# Interface replacements in a minibinder against RsfS

The target was ribosomal silencing factor RsfS from Eubacteriales. Its site comprised a largely hydrophobic face of β-strands, bordered by loops, helical residues and several acidic side chains. The binder was a helical miniprotein of 72 residues. All structures and binding outcomes were computed, and none was measured.

Target sequence: MESGLVFEQVIQALQEKKAQNVKAIDISELTTIAQYFVICSGTSVTHIKTLADFVEEKLLESGVHCLHREGYNSARWILLDYGDVVVHIFHEEDREFYGLERLWQDGKPVPLAETQVAKA

Starting binder sequence: SRRLLVLAFRTLLFPEFVGEDPEFTESPEFERVLEESAEKYENASKGERQKVKDEAKAKAKEVYKAWKKANQ

Modelled complex:
Amino acid sequence: MESGLVFEQVIQALQEKKAQNVKAIDISELTTIAQYFVICSGTSVTHIKTLADFVEEKLLESGVHCLHREGYNSARWILLDYGDVVVHIFHEEDREFYGLERLWQDGKPVPLAETQVAKA
Amino acid sequence: SRRLLVLAFRTLLFPEFVGEDPEFTESPEFERVLEESAEKYENASKGERQKVKDEAKAKAKEVYKAWKKANQ
């Protein structure tokens, strides 16, 4: 599965389950470790775990397996590693505290598709 | 650069441990895993890069278990 397709499915899954403040950074010009960091927040431990579970469920329906899942038990910062796409699901306080977006600010922001937003 | 690779590995490995034992994420043992993983990655062929990332995750968990026993 190409990273662009994985990226799009991750965004759609997060938006469907109402992830907060979804942002994406293209870091491919900085390092080869990954192409995309997708960063979002959930509103509770339950919501954060639901976001992670749903991303995994949707990607598995397309035959895409998560390579590594980290931080799931505490659900303060869950990482889902899909190789070129790395998903970060935070409690908002931890998102602000760890400042991942500042650490990777030299990456290129990726505009998210408006088709995820219902118009009428 | 090697500094960005170390940051990348820190980003990838940090979430598993920071919630349970943040002291480990500040330890020289964790820093050594980051540095060794970055070095292996920098020397890896394109086809071996994912293997290096997988090995880094496994190594960090192994080092953590030893660190935890030593710090009980």

In the starting model, binder helix 1 lay across target I33, F37, W77, L79 and W104. Helix 3 met the target loop at T32 and I33, and helix 4 reached from that loop to target H68 and E70. Each step modified the incumbent, the best design so far, and was compared with it.

## Step 1: L7D/D54H

Binder L7 in helix 1 rested against target W104, and D54 in helix 4 hydrogen-bonded to target H68. With L7D/D54H, predicted affinity stayed about level, and the incumbent was retained. D7 touched target L103, H54 met H68 without the hydrogen bond, and binder K53 traded a backbone hydrogen bond to target G83 for a salt bridge with D81. Neither original side chain appeared essential, although the two effects could have offset each other.

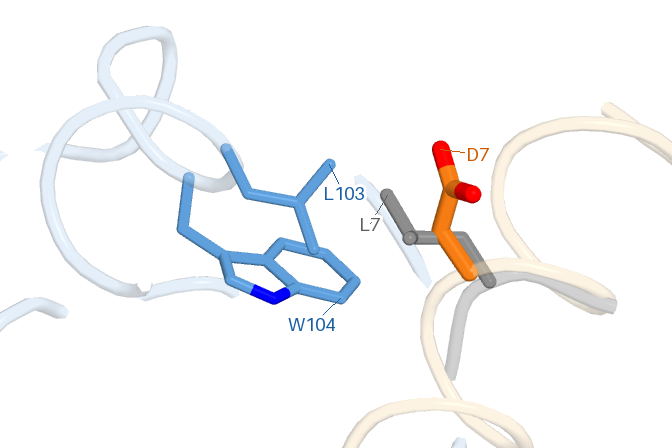
L7D beside target L103 and W104, with the old side chain gray, the new one orange and target residues blue. Dashes in these pictures mark polar contacts in a single prediction; the text counts only contacts that most of the models share.

## Step 2: L12F/E16D

In helix 1, L12 contacted target I33 and V86, while E16 lay near target E70 and hydrogen-bonded to the G71 backbone. Introduced into the incumbent, L12F/E16D greatly loosened predicted binding and was discarded. The variant could not be placed reliably on the target. Phenylalanine may have crowded the hydrophobic face, but the replacements were not tested separately.

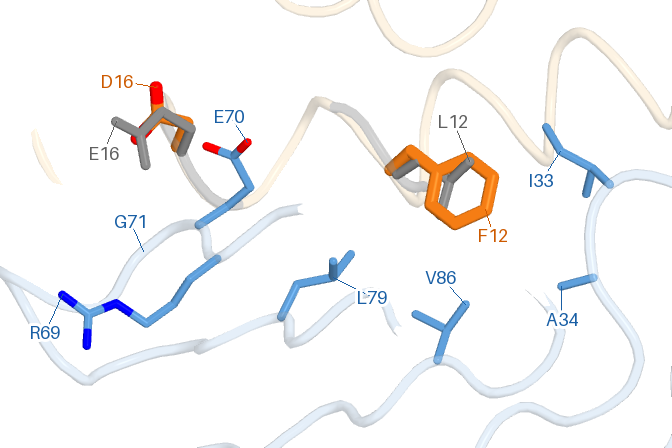
L12F/E16D with target I33, E70, G71 and V86.

## Step 3: T11I

Binder T11 in helix 1 sat against target F37 and L100 and hydrogen-bonded to W104. For this binder, T11I was predicted to hinder binding severely. Isoleucine kept both nonpolar contacts and added target W77, but lost the hydrogen bond, while binder Y41 lost its bond to the target I33 backbone. Extra hydrophobic contact apparently could not replace a hydroxyl that paired with the tryptophan.

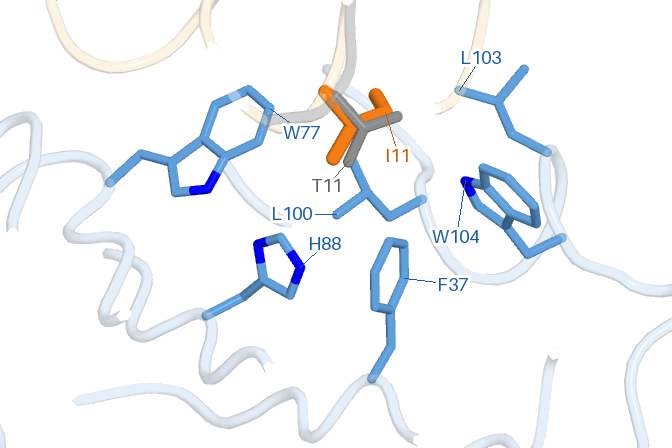
T11I among target F37, W77, L100 and W104.

## Step 4: T11Y

Tyrosine next replaced the same threonine beside target F37, L100 and W104. Set against the incumbent, T11Y was far inferior in predicted binding. No dependable arrangement of the complex emerged. Tyrosine has a hydroxyl, but its long, rigid side chain probably could not fit where threonine did.

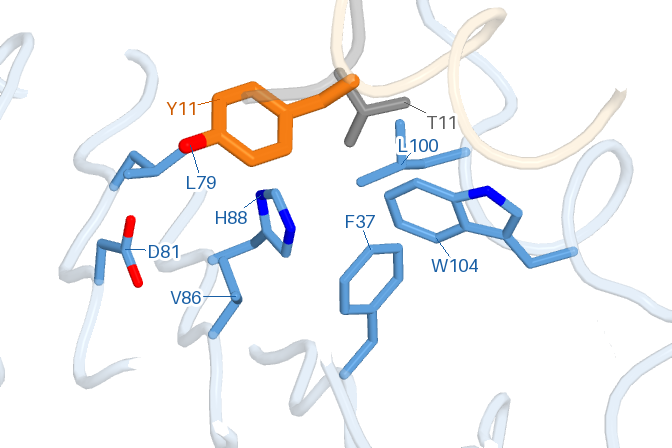
T11Y with target F37, H88, L100 and W104.

## Step 5: F14W/P15I

Binder F14 and P15 in helix 1 both touched target W77, with F14 also reaching Y98 and P15 reaching L79. With F14W/P15I, computed affinity fell sharply. The complex was too uncertain for contacts to be assigned. Both replacements added bulk around target W77, and either could have been responsible.

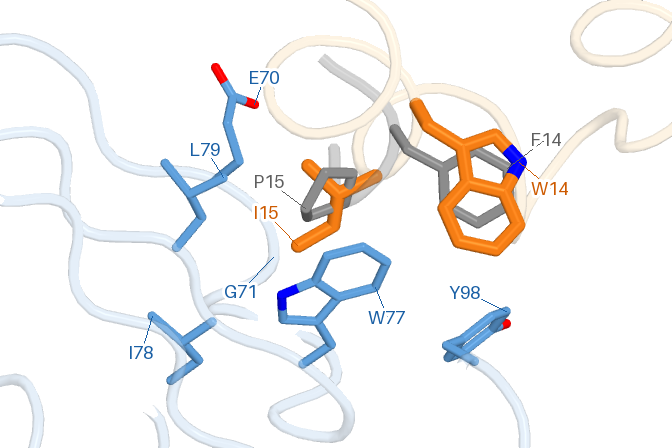
F14W/P15I near target W77, L79 and Y98.

## Step 6: P15F

This replacement changed only the binder proline lying against target W77 and L79. Built into the incumbent, P15F markedly weakened modelled binding. The binder's placement was again unresolved, but the result suggested that position 15 needed a compact residue or the backbone shape that proline imposes.

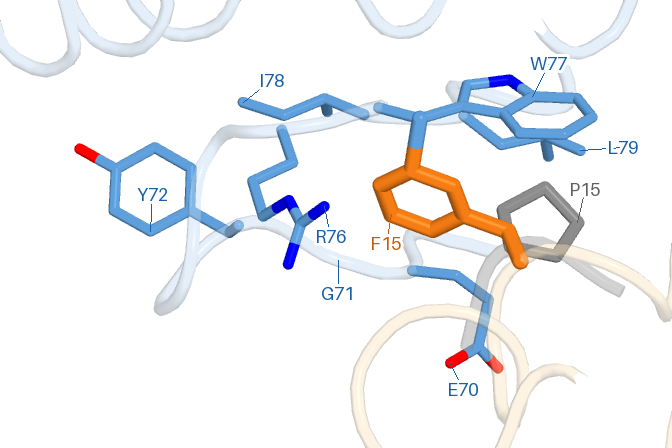
P15F with target E70, W77 and L79.

## Step 7: E16A

Binder E16 hydrogen-bonded to the target G71 backbone while holding its negative charge close to target E70. E16A helped predicted binding, and this variant became the incumbent. Alanine gave up the hydrogen bond but still touched E70. Binder L7 gained contact with target L103, and binder V18 with target R76 and W77. Removing the repulsion between carboxylates probably let helix 1 settle more fully onto the site.

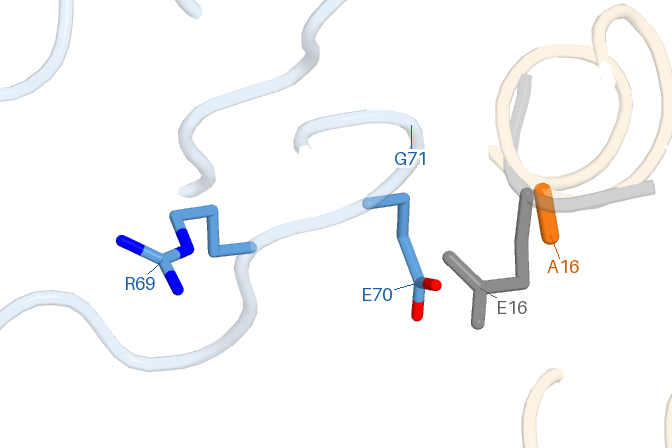
E16A beside target R69, E70 and G71.

## Step 8: F14K/K57Y

In the incumbent, F14 contacted target W77 and Y98, and K57 in helix 4 leaned on target H68. The F14K/K57Y variant was superior in predicted binding, and both replacements were carried forward with E16A. K14 kept the same aromatic partners, plausibly through its aliphatic stem and an attraction between cation and ring. Y57 spread over target H68, E70, L79 and D81 and hydrogen-bonded to D81. That broader contact may have contributed, but neither replacement was isolated.

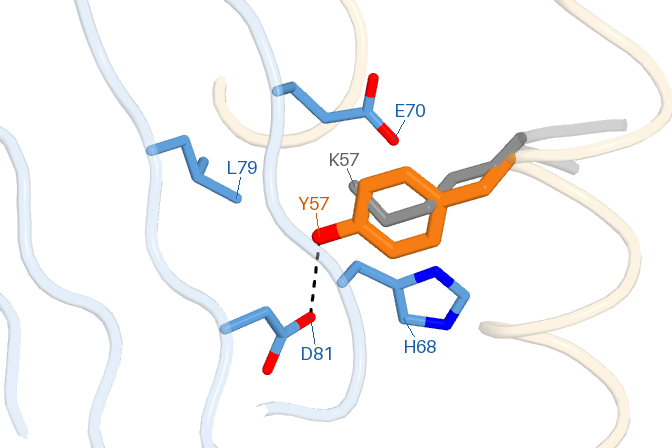
K57Y with target H68, E70, L79 and D81.

## Step 9: Y41Q

Binder Y41 in helix 3 covered target T32 and I33, hydrogen-bonding to the side chain and backbone of T32. With Y41Q, expected affinity hardly moved, and tyrosine was kept. Glutamine preserved the side-chain bond and the I33 contact. Binder R49 gained a bond to the T32 backbone and a salt bridge with target D84, which may have compensated for the missing ring.

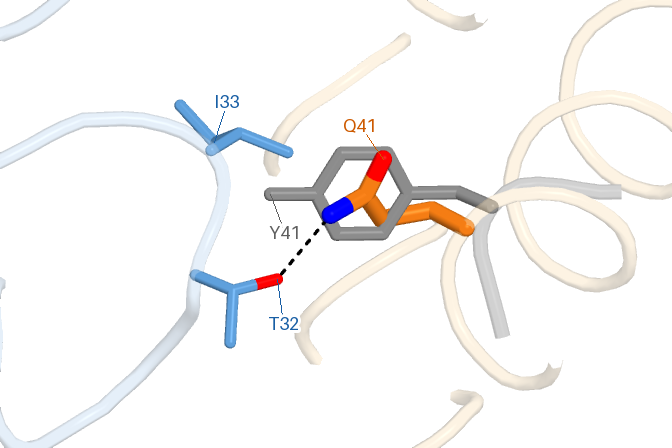
Y41Q beside target T32 and I33.

## Step 10: L12V

Binder L12 lay against target I33 and V86. Placed in the incumbent, L12V roughly preserved predicted binding and was not adopted. Valine contacted target F37 and L79 instead, suggesting that this hydrophobic patch could accommodate a modest aliphatic side chain in more than one way.

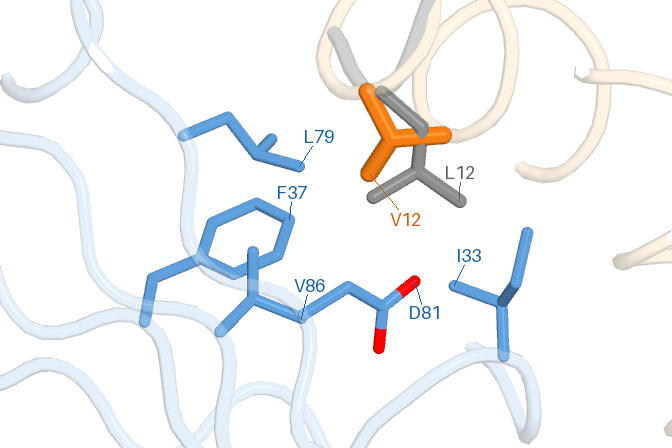
L12V among target I33, F37, L79 and V86.

## Step 11: P15F

Binder P15, now flanked by K14 and A16, still touched target W77 and L79. In this background, P15F strongly hindered predicted binding. Phenylalanine reached the same two residues, while binder V18 lost target R76. These small contact changes did not explain so large a drop, which again pointed to proline's size or backbone geometry.

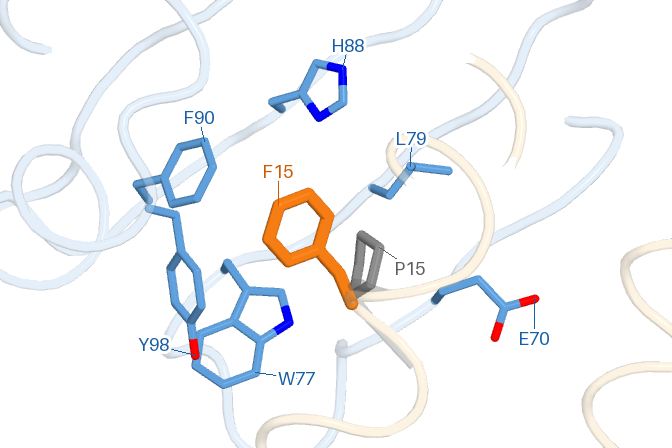
P15F with target W77, L79, H88 and Y98.

## Step 12: A16H

Binder A16 rested against target E70. Compared with the incumbent, A16H was essentially indistinguishable in predicted binding, so alanine stayed. Histidine hydrogen-bonded to E70, and binder R49 lost contact with target T32. Avoiding a negative charge here seemed to matter more than adding a polar partner.

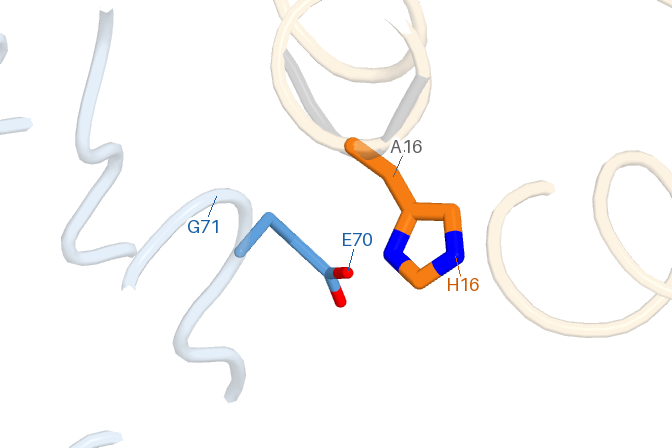
A16H beside target E70 and G71.

## Step 13: K53A

Binder K53 in helix 4 touched target I33, hydrogen-bonded to the I33 and G83 backbones and formed a salt bridge with D81. With K53A, predicted affinity dropped steeply. The binder adopted a different pose, with A53 against target L103. The lysine's ammonium group had probably fixed the orientation by linking two target loops and an acidic strand residue.

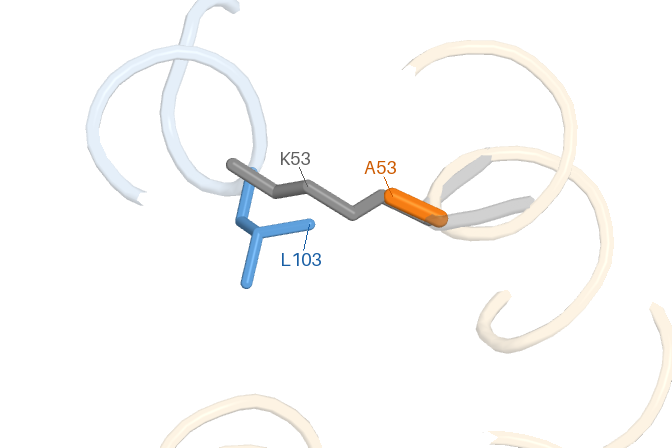
K53A near target L103, with the old binder superimposed on the new pose.

## Step 14: L7W

Binder L7 contacted target L103 and W104. Engineered into the incumbent, L7W loosened modelled binding and was rejected. Tryptophan retained only L103. Aspartate had also lost W104 in step 1, alongside D54H, without a net penalty, so the bulk of the indole was a likelier cause than the missing contact alone.

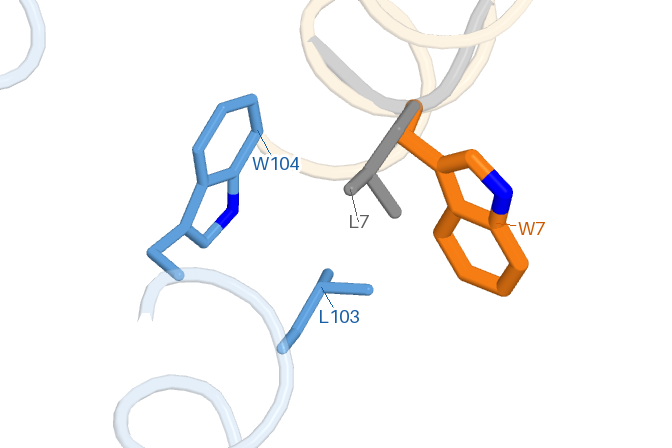
L7W beside target L103 and W104.

## Step 15: A16L

Leucine replaced the binder alanine adjoining target E70. For this binder, A16L was predicted to be about neutral, and the incumbent stood. Leucine made the same contact, consistent with a position that accepted uncharged side chains of varied size.

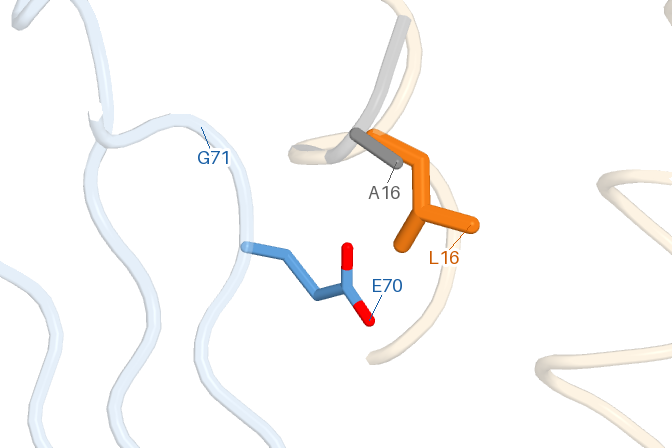
A16L with target E70 and G71.

## Step 16: L4R

Binder L4, near the beginning of helix 1, touched target L30. The L4R variant roughly matched the incumbent in computed binding and was not carried forward. Arginine kept L30, reached target W104 and formed a salt bridge with D106, while binder V18 lost target R76. An ion pair at the edge of the site may have gained little over solvation by water.

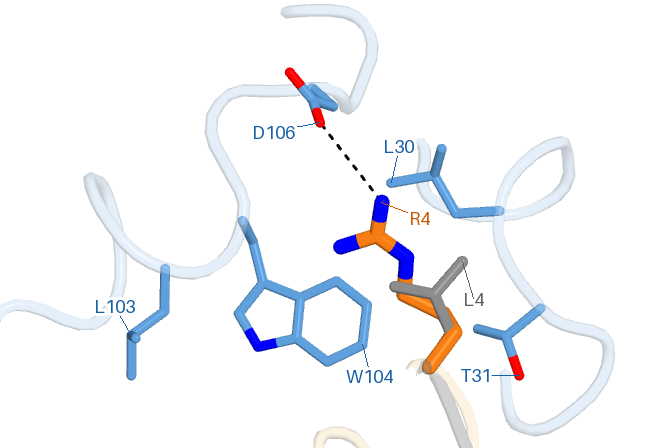
L4R with target L30, W104 and D106.

## The highest-ranked design

The best design carried F14K/E16A/K57Y. It ranked far above the start in predicted binding, and its interface was modelled with confidence.

Final binder sequence: SRRLLVLAFRTLLKPAFVGEDPEFTESPEFERVLEESAEKYENASKGERQKVKDEAYAKAKEVYKAWKKANQ

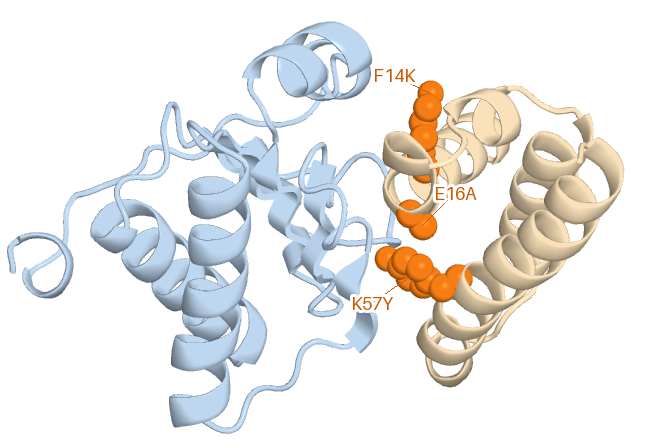
The final complex, with the target pale blue, the binder pale orange and the F14K/E16A/K57Y side chains as orange spheres.

## What the predictions favored

On binder helix 1, the predictions favored compact residues against the target's hydrophobic face: threonine at 11 to hydrogen-bond with target W104, leucine or valine at 12, and proline at 15 against target W77 and L79. Position 16, beside target E70, did best without a negative charge, with alanine, histidine and leucine performing alike.

On helix 4, they favored lysine at 53 to engage target D81 and the I33 and G83 backbones. Tyrosine at 57 and lysine at 14 were favored as a pair. Binder positions 4 and 41 tolerated the alternatives tried, as did 54 in combination with L7D.

The predictions argued against an acid at binder position 16, isoleucine at 11, truncation of K53, and large aromatic side chains at 7, 11, 15 and possibly 12.